# Shaping a nanobody against a DUF2513 domain-containing protein

The target is a DUF2513 domain-containing protein: MELNYDCIRDVLLEIEKVTTFDKSFTLYNNLENLQQYTTEELKYHLRQCDLAGFLYKYQSFMDGNISVLDLSFHGHEFLHSIRTDKVWFKTKDICKELGIKTLNGILQISSQIISQIISDKLGIR

The starting nanobody, numbered sequentially along its chain: QVQLQESGGGLVQAGGSLRLSCAASGSTAFAIRMDWDRQAPGKQRELVATINILGVTDYADSVKGRFTISRDNAKNTVYLQMNSLKPEDTAVYYCNAKYVTRDLGKEQYWGQGTQVTVSS

Folding the sequences together gives this model.
């Protein structure tokens, strides 16, 4: 299945929203807020996020449900880099132009945009 | 590989205007930052204007209100509109661009420069 950039960001946002110290994300309990995507598409992208190291305690079950305890440290960092629409739209544009279809590649692009914006605000060349 | 080509320089009387262009070739990727710098004889190169990928601009104090940087992403071109020109604006003007590369590095490219001469 081809990577859907927006599915990645929407899944990570939903995991961040619902996870607390005492509460985990489960796929079947959170379908309502992700209903623009099929269950198959959500499972694929959850697996991709786990493979990229963005999820903490990812687990799949025999009934097709998936649980995630939290975003990992790297998952929180990645989501922060793509949270605003301005940065996200430009990240996607560059990724499409360069043929970047991996989550770590997307992270490197968003990180370089953020680093440049910070350098510009600080007056560093 | 990206190549930058400046144009629009020349001789102009004080109070006049010029519009510089910097066209990028060899890539359709967006630059994450594009700058105009200038270097007058006997002086160090200085930053004149910047525009980043989000369209945020900044200017040297000496040109604020007189110069405007803009970009046209469809043409891969950045512009410097220079109004109310002064003899102290006389310099070689260079464009600079930072790109993310296909190997996910960051590379910087410079143009060859265009001469701007403002007569009193």
């Amino acid at each position: 299945m081809e990577l859907n950039y927006d599915c990645i960001r929407d899944v990570l946002l939903e995991i961040e929203k619902v996870t607390t110290f005492d509460k985990s994300f489960t796929l079947y309990n959170n379908l309502e807020n992700l209903q623009q995507y099929t269950t198959e598409e959500l499972k694929y992208h959850l697996r991709q996020c786990d493979l990229a190291g963005f999820l903490y305690k990812y687990q799949s079950f025999m009934d097709g449900n998936i649980s995630v305890l939290d975003l990992s440290f790297h998952g929180h960092e990645f989501l922060h880099s793509i949270r605003t629409d301005k940065v996200w739209f430009k990240t996607k544009d560059i990724c499409k132009e360069l043929g970047i279809k991996t989550l770590n590649g997307i992270l490197q692009i968003s990180s370089q945009i953020i680093s440049q914006i910070i350098s510009d605000k600080l007056g560093i060349r | 590989q990206v190549q930058l080509q400046e144009s629009g320089g020349g001789l102009v009387q004080a109070g006049g205007s010029l519009r510089l262009s910097c066209a990028a070739s060899g890539s359709t990727a967006f630059a994450i930052r594009m700058d105009w710098d200038r270097q007058a004889p006997g002086k160090q190169r200085e930053l004149v204007a910047t525009i980043n990928i989000l369209g945020v601009t900044d200017y040297a104090d000496s040109v604020k209100g007189r110069f405007t940087i803009s970009r046209d992403n469809a043409k891969n071109t950045v512009y410097l509109q220079m109004n109310s020109l002064k003899p102290e604006d006389t310099a070689v003007y260079y464009c600079n661009a930072k790109y993310v590369t296909r190997d996910l590095g960051k590379e910087q490219y410079w143009g060859q420069g265009t001469q701007v001469t403002v007569s009193s």

All structures here are predictions, and every binding outcome is inferred from them rather than measured.

## CDR1 and its neighbours along the target's helices

Q: What do R33N in the binder's CDR1 and G105Y in its CDR3 do?

A: Computed binding goes down, so the starting design remains the template, the best design so far. Binder R33 lies against target Q116 and forms a salt bridge with D120, though it also sits near the target's positive R125. Binder G105 only grazes target Q112. Asparagine removes the charge and tyrosine adds bulk, but the mutant has no reliable pose to show which matters.

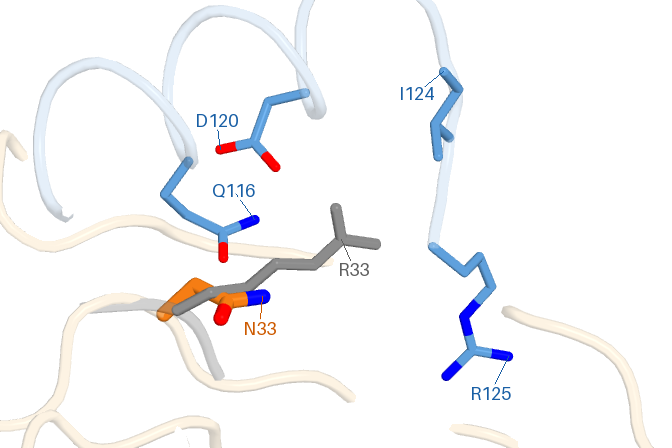
R33N overlaid on the template's pose near target Q116, D120 and R125, with the old side chain gray, the new one orange and target residues blue. These views use one predicted model apiece and draw its polar contacts as dashes; the discussion ignores those that don't recur across predictions.

Q: What if R33N is paired with I32Y?

A: This mutant comes out behind in the prediction. Binder I32 rests against target Q116, where a tyrosine ring may fit poorly, although the new contacts are uncertain and R33N could be responsible.

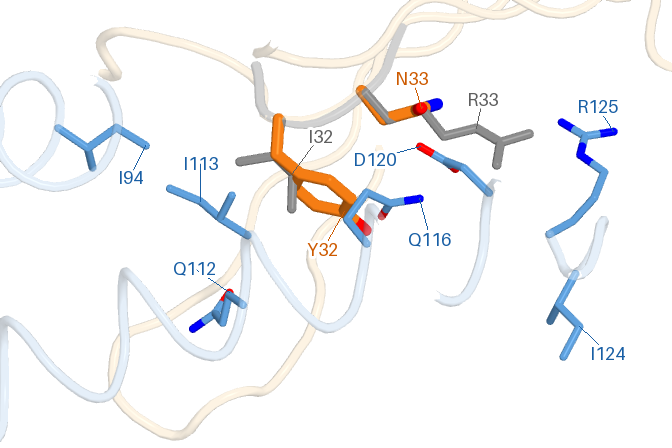
I32Y and R33N overlaid on the template's pose near target Q112, Q116 and D120.

Q: How do L54Q in CDR2 and L104K in CDR3 fare?

A: The predicted effect is strongly negative. Binder L54 packs against target K86 and I117. Binder L104 nestles among target I100, Q108 and I109, with its backbone hydrogen-bonded to Q112. The mutant cannot be placed confidently, but polar replacements probably cover these greasy patches poorly.

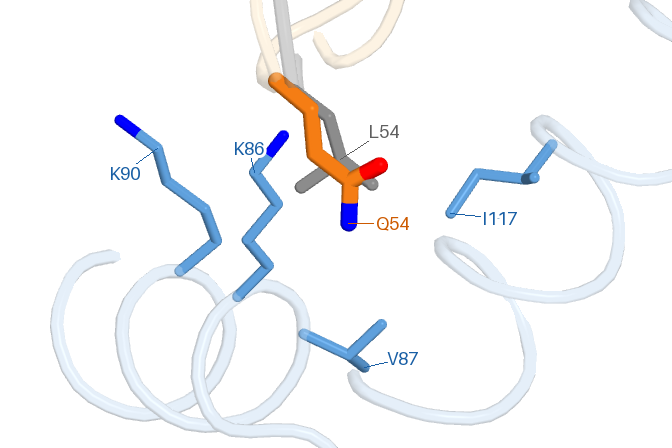
L54Q overlaid on the template's pose beside target K86, K90 and I117.

Q: What about F30L with R33P?

A: The pair is expected to hurt. Binder F30 leans on target D93, and where leucine would settle is unclear. Proline cannot form arginine's salt bridge and restricts the backbone, which may reshape CDR1.

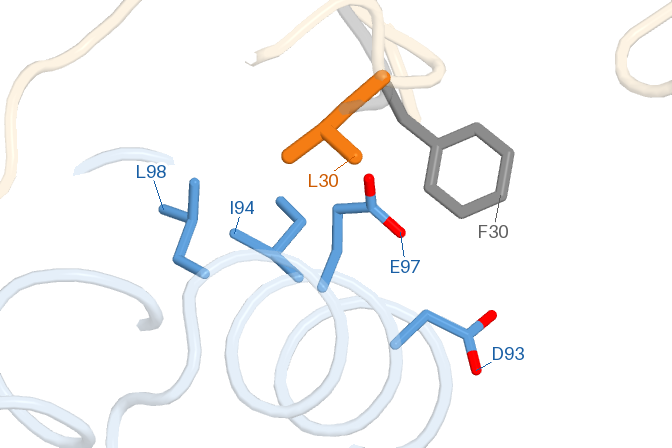
F30L overlaid on the template's pose near target D93, I94 and E97.

Q: What happens with R33S and I53L?

A: Computed binding drops. Binder I53, in CDR2, fits among target K90, I94 and I113. Leucine is similarly hydrophobic but branches differently, so shape may matter here. With no trustworthy pose, its effect cannot be separated from the serine's.

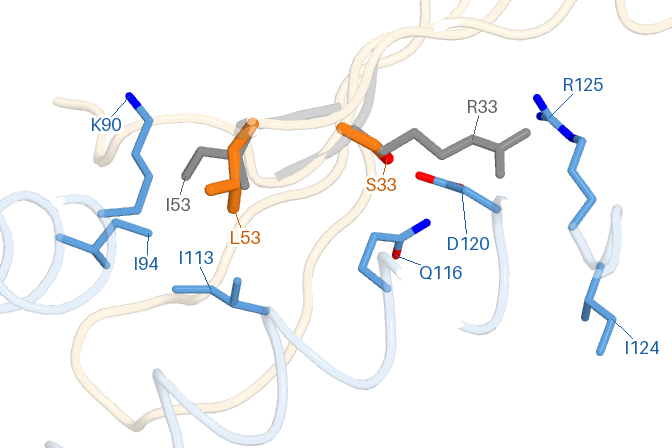
I53L and R33S with target K90, I94, I113 and D120.

Q: How does CDR1 respond to A29S and I32P?

A: The predicted effect is negative. Binder A29 just brushes target E97 and L98, while binder I32 meets target Q116. Proline might bend the loop away from that contact, but the mutant's placement is unresolved.

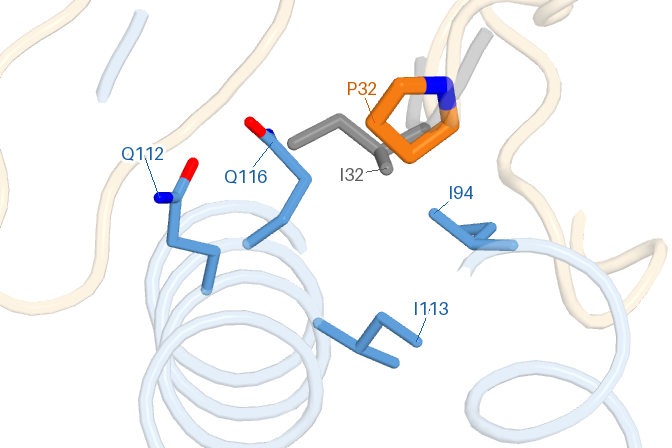
I32P overlaid on the template's pose near target Q112, I113 and Q116.

Q: And larger residues at the same positions, A29H and I32W?

A: These also come out behind in the prediction. No dependable pose emerges, though the rings could crowd CDR1 where it approaches target E97, L98 and Q116.

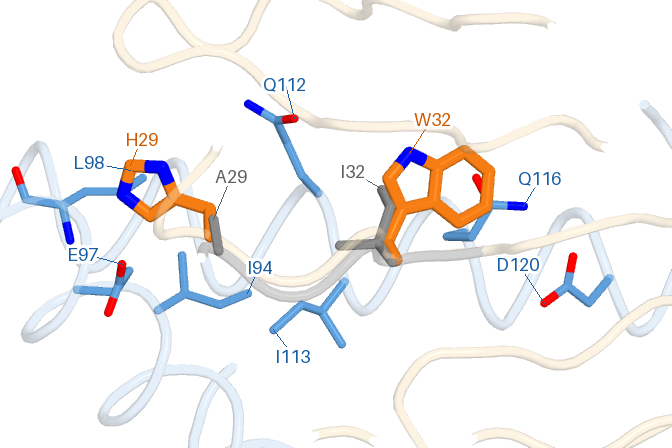
I32W and A29H overlaid on the template's pose near target E97, L98 and Q116.

Q: What does R33Y do alongside I53N?

A: Computed binding falls steeply. Tyrosine gives up the charge pairing with target D120, and asparagine puts a polar amide where the template meets target I94 and I113. Lost hydrophobic packing is a plausible cause, although the new contacts are unknown.

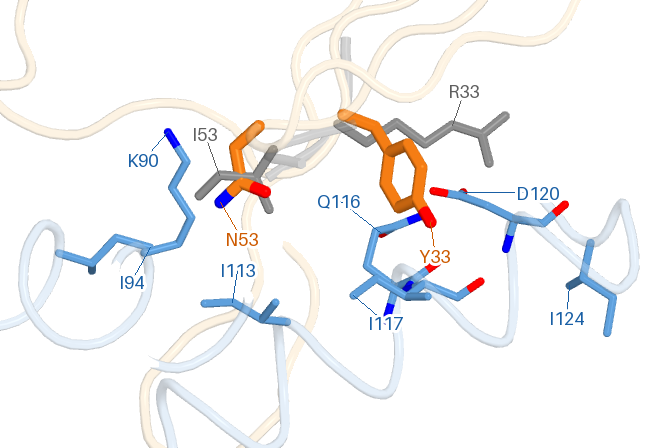
R33Y and I53N overlaid on the template's pose near target I94, I113 and D120.

## CDR3 and the surface around target D120

Q: How do R33F and R102K compare with the template?

A: Together they are expected to hurt. Binder R102 lies against target L98, and lysine keeps its charge but changes its shape. Phenylalanine offers target D120 no polar partner. The model is too uncertain to favor either explanation.

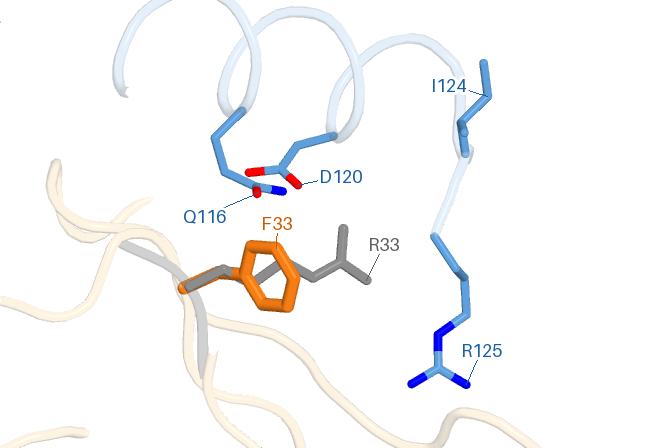
R33F overlaid on the template's pose beside target Q116, D120 and R125.

Q: What follows from A29L and L104I?

A: The mutant falls behind in the prediction, without a clear pose. Binder position 29 grows beside target E97 and L98. Isoleucine at 104 branches closer to the backbone, which might disturb the fit against target I100 and I109 or the hydrogen bond to Q112.

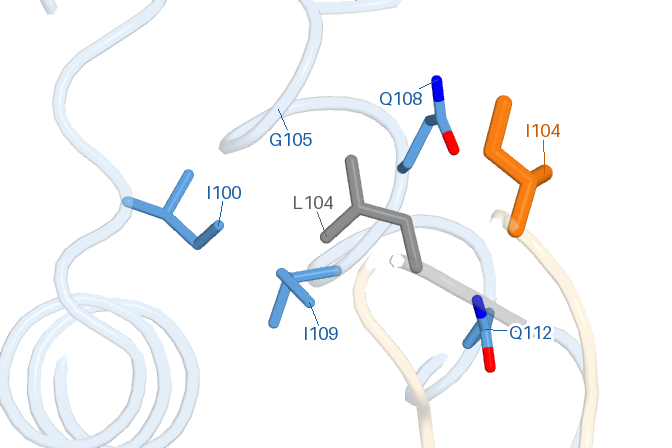
L104I overlaid on the template's pose among target I100, Q108, I109 and Q112.

Q: What if R33H and N52A are combined?

A: Their predicted effect is negative. In the template, binder R33 and N52 both engage target D120, through a salt bridge and a hydrogen bond respectively. Mostly neutral histidine and nonpolar alanine may leave that carboxylate short of partners, though no firm pose confirms it.

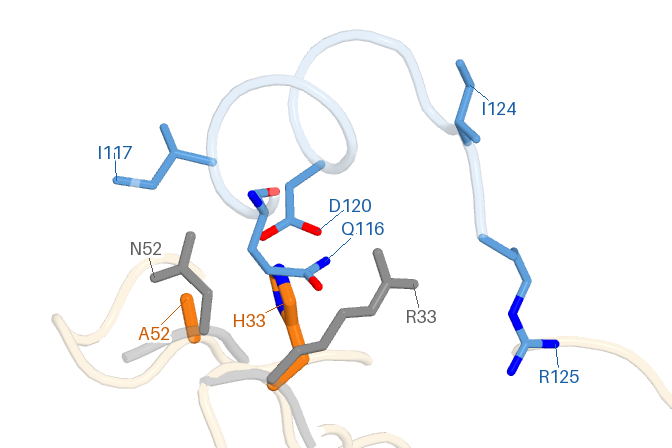
R33H and N52A overlaid on the template's pose near target Q116, I117 and D120.

Q: And R33H with L54A?

A: Computed binding goes down sharply. The new arrangement is uncertain, but alanine is probably too short to cover target K86 and I117. Since the previous mutant shares R33H, trimming binder L54 appears costlier than trimming N52.

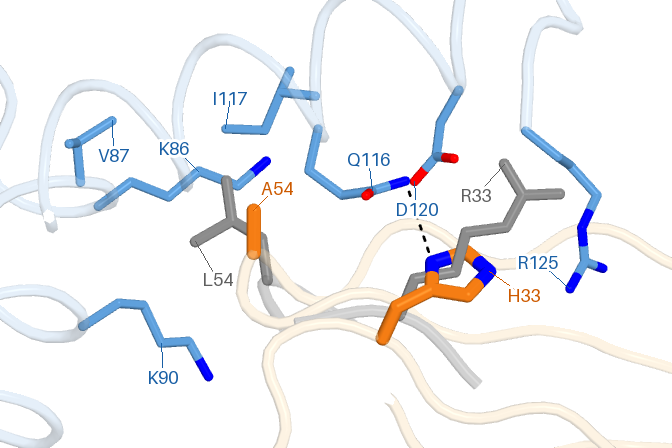
R33H and L54A with target K86, I117 and D120.

Q: How does CDR3 take R102I and L104N?

A: These substitutions are expected to hurt. Isoleucine could in principle still lie against target L98, whereas asparagine seems a poor match for target I100 and I109. That reading rests on chemistry, since the mutant lacks a convincing pose.

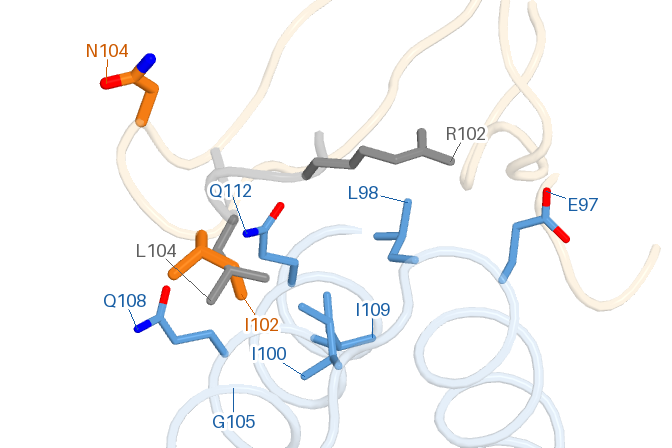
R102I and L104N overlaid on the template's pose near target L98, I100 and I109.

## CDR1, CDR2 and the target's C-terminal stretch

Q: What do the serines F30S and N52S do?

A: Computed binding goes up, and this mutant becomes the template. Binder S30 gives up the phenylalanine's contact with target D93 and only skims I94. Binder S52 trades the hydrogen bond to target D120 for packing against Q116.

Those local changes hardly explain the gain. Elsewhere, however, binder L54 now reaches target I113 and binder V100 reaches target L98, so smaller side chains may let the loops settle better. Neither substitution can be credited alone.

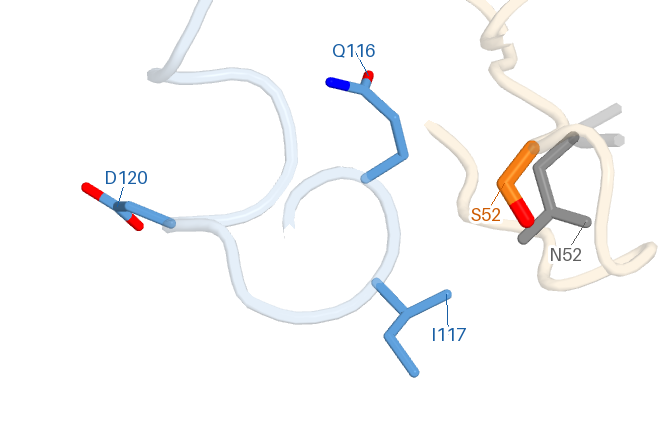
N52S beside target Q116, I117 and D120.

Q: On this template, what do R33S and D58N do?

A: The mutant comes out ahead in the prediction, and both substitutions join the template. Before this change, binder R33 touches target Q116 but no longer shows its salt bridge. Serine keeps the Q116 contact and hydrogen-bonds to target D120. Binder D58 scarcely reaches target K121 and L122, whereas N58 hydrogen-bonds to the backbone of K121 and rests against K121 and G123.

Other contacts shift too. The backbone of binder S30 replaces binder T28 as the hydrogen-bond partner of target E97. Binder I32 gains target Q112 and binder L47 gains target G123, while binder S52 and L54 lose target Q116 and I113, respectively.

Compact, neutral polar groups seem to suit this region. Yet R33S also appears in a losing mutant with I53L, so its value may depend on context, or D58N may supply the gain.

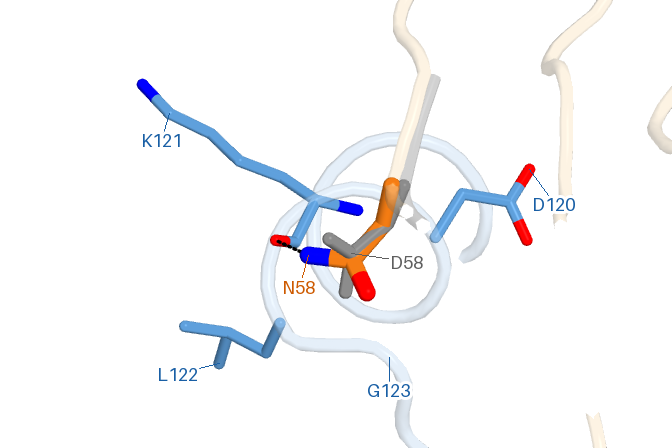
D58N beside target K121, L122 and G123.

Q: What happens with the acidic pair S30D and L54D?

A: The predicted effect is heavily negative, and the template stays. Binder S30 sits by target E97, which could repel an aspartate. Binder L54 lies against target K86, K90 and I117. Those lysines might seem to invite an acid, but leucine probably uses their hydrocarbon stems. The mutant has no reliable pose to test either idea.

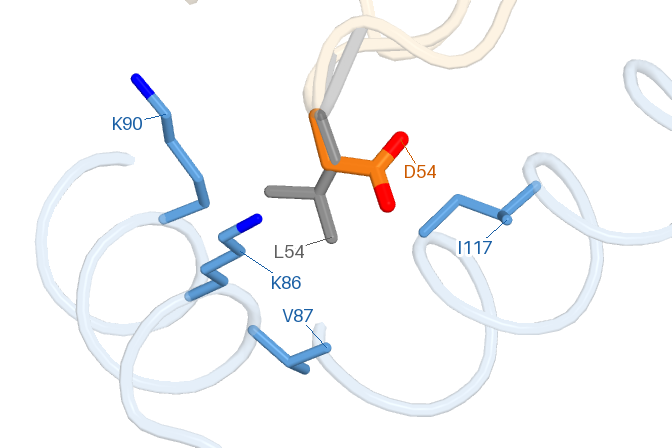
L54D overlaid on the template's pose among target K86, K90 and I117.

## The whole interface

The best design carries F30S, R33S, N52S and D58N, and comes out far ahead of the start in the prediction, with a moderately confident interface: QVQLQESGGGLVQAGGSLRLSCAASGSTASAISMDWDRQAPGKQRELVATISILGVTNYADSVKGRFTISRDNAKNTVYLQMNSLKPEDTAVYYCNAKYVTRDLGKEQYWGQGTQVTVSS

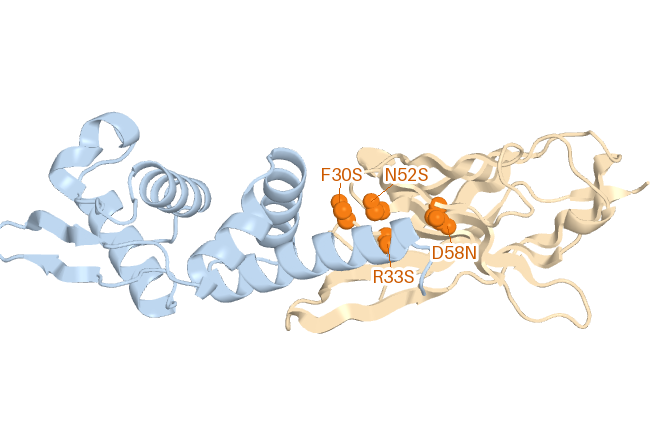
The final complex, with the target pale blue, the binder pale orange and side chains that differ from the start as orange spheres.

The predictions favor hydrophobic side chains at binder I53 and L54, against target K86, K90, I113 and I117, and at binder L104, against target I100 and I109. Every mutant that replaces L54 falls far behind, although each also carries another substitution. Binder I32 and V100 add packing around target Q112.

Near the target's C-terminus, the models prefer small, neutral polar residues: binder S33 and T50 hydrogen-bond to target D120, binder S52 packs beside it, and binder N58 meets the backbone of target K121. Binder D35 and D37 form salt bridges with target R125, though no mutant tests them. Serine at binder position 30 accompanies a backbone hydrogen bond to target E97.

As far as paired substitutions can show, the predictions argue against polar or shortened replacements at binder positions 53, 54 and 104, rings or proline at 32, and larger residues at 29. Even swaps between leucine and isoleucine at 53 and 104 deserve caution.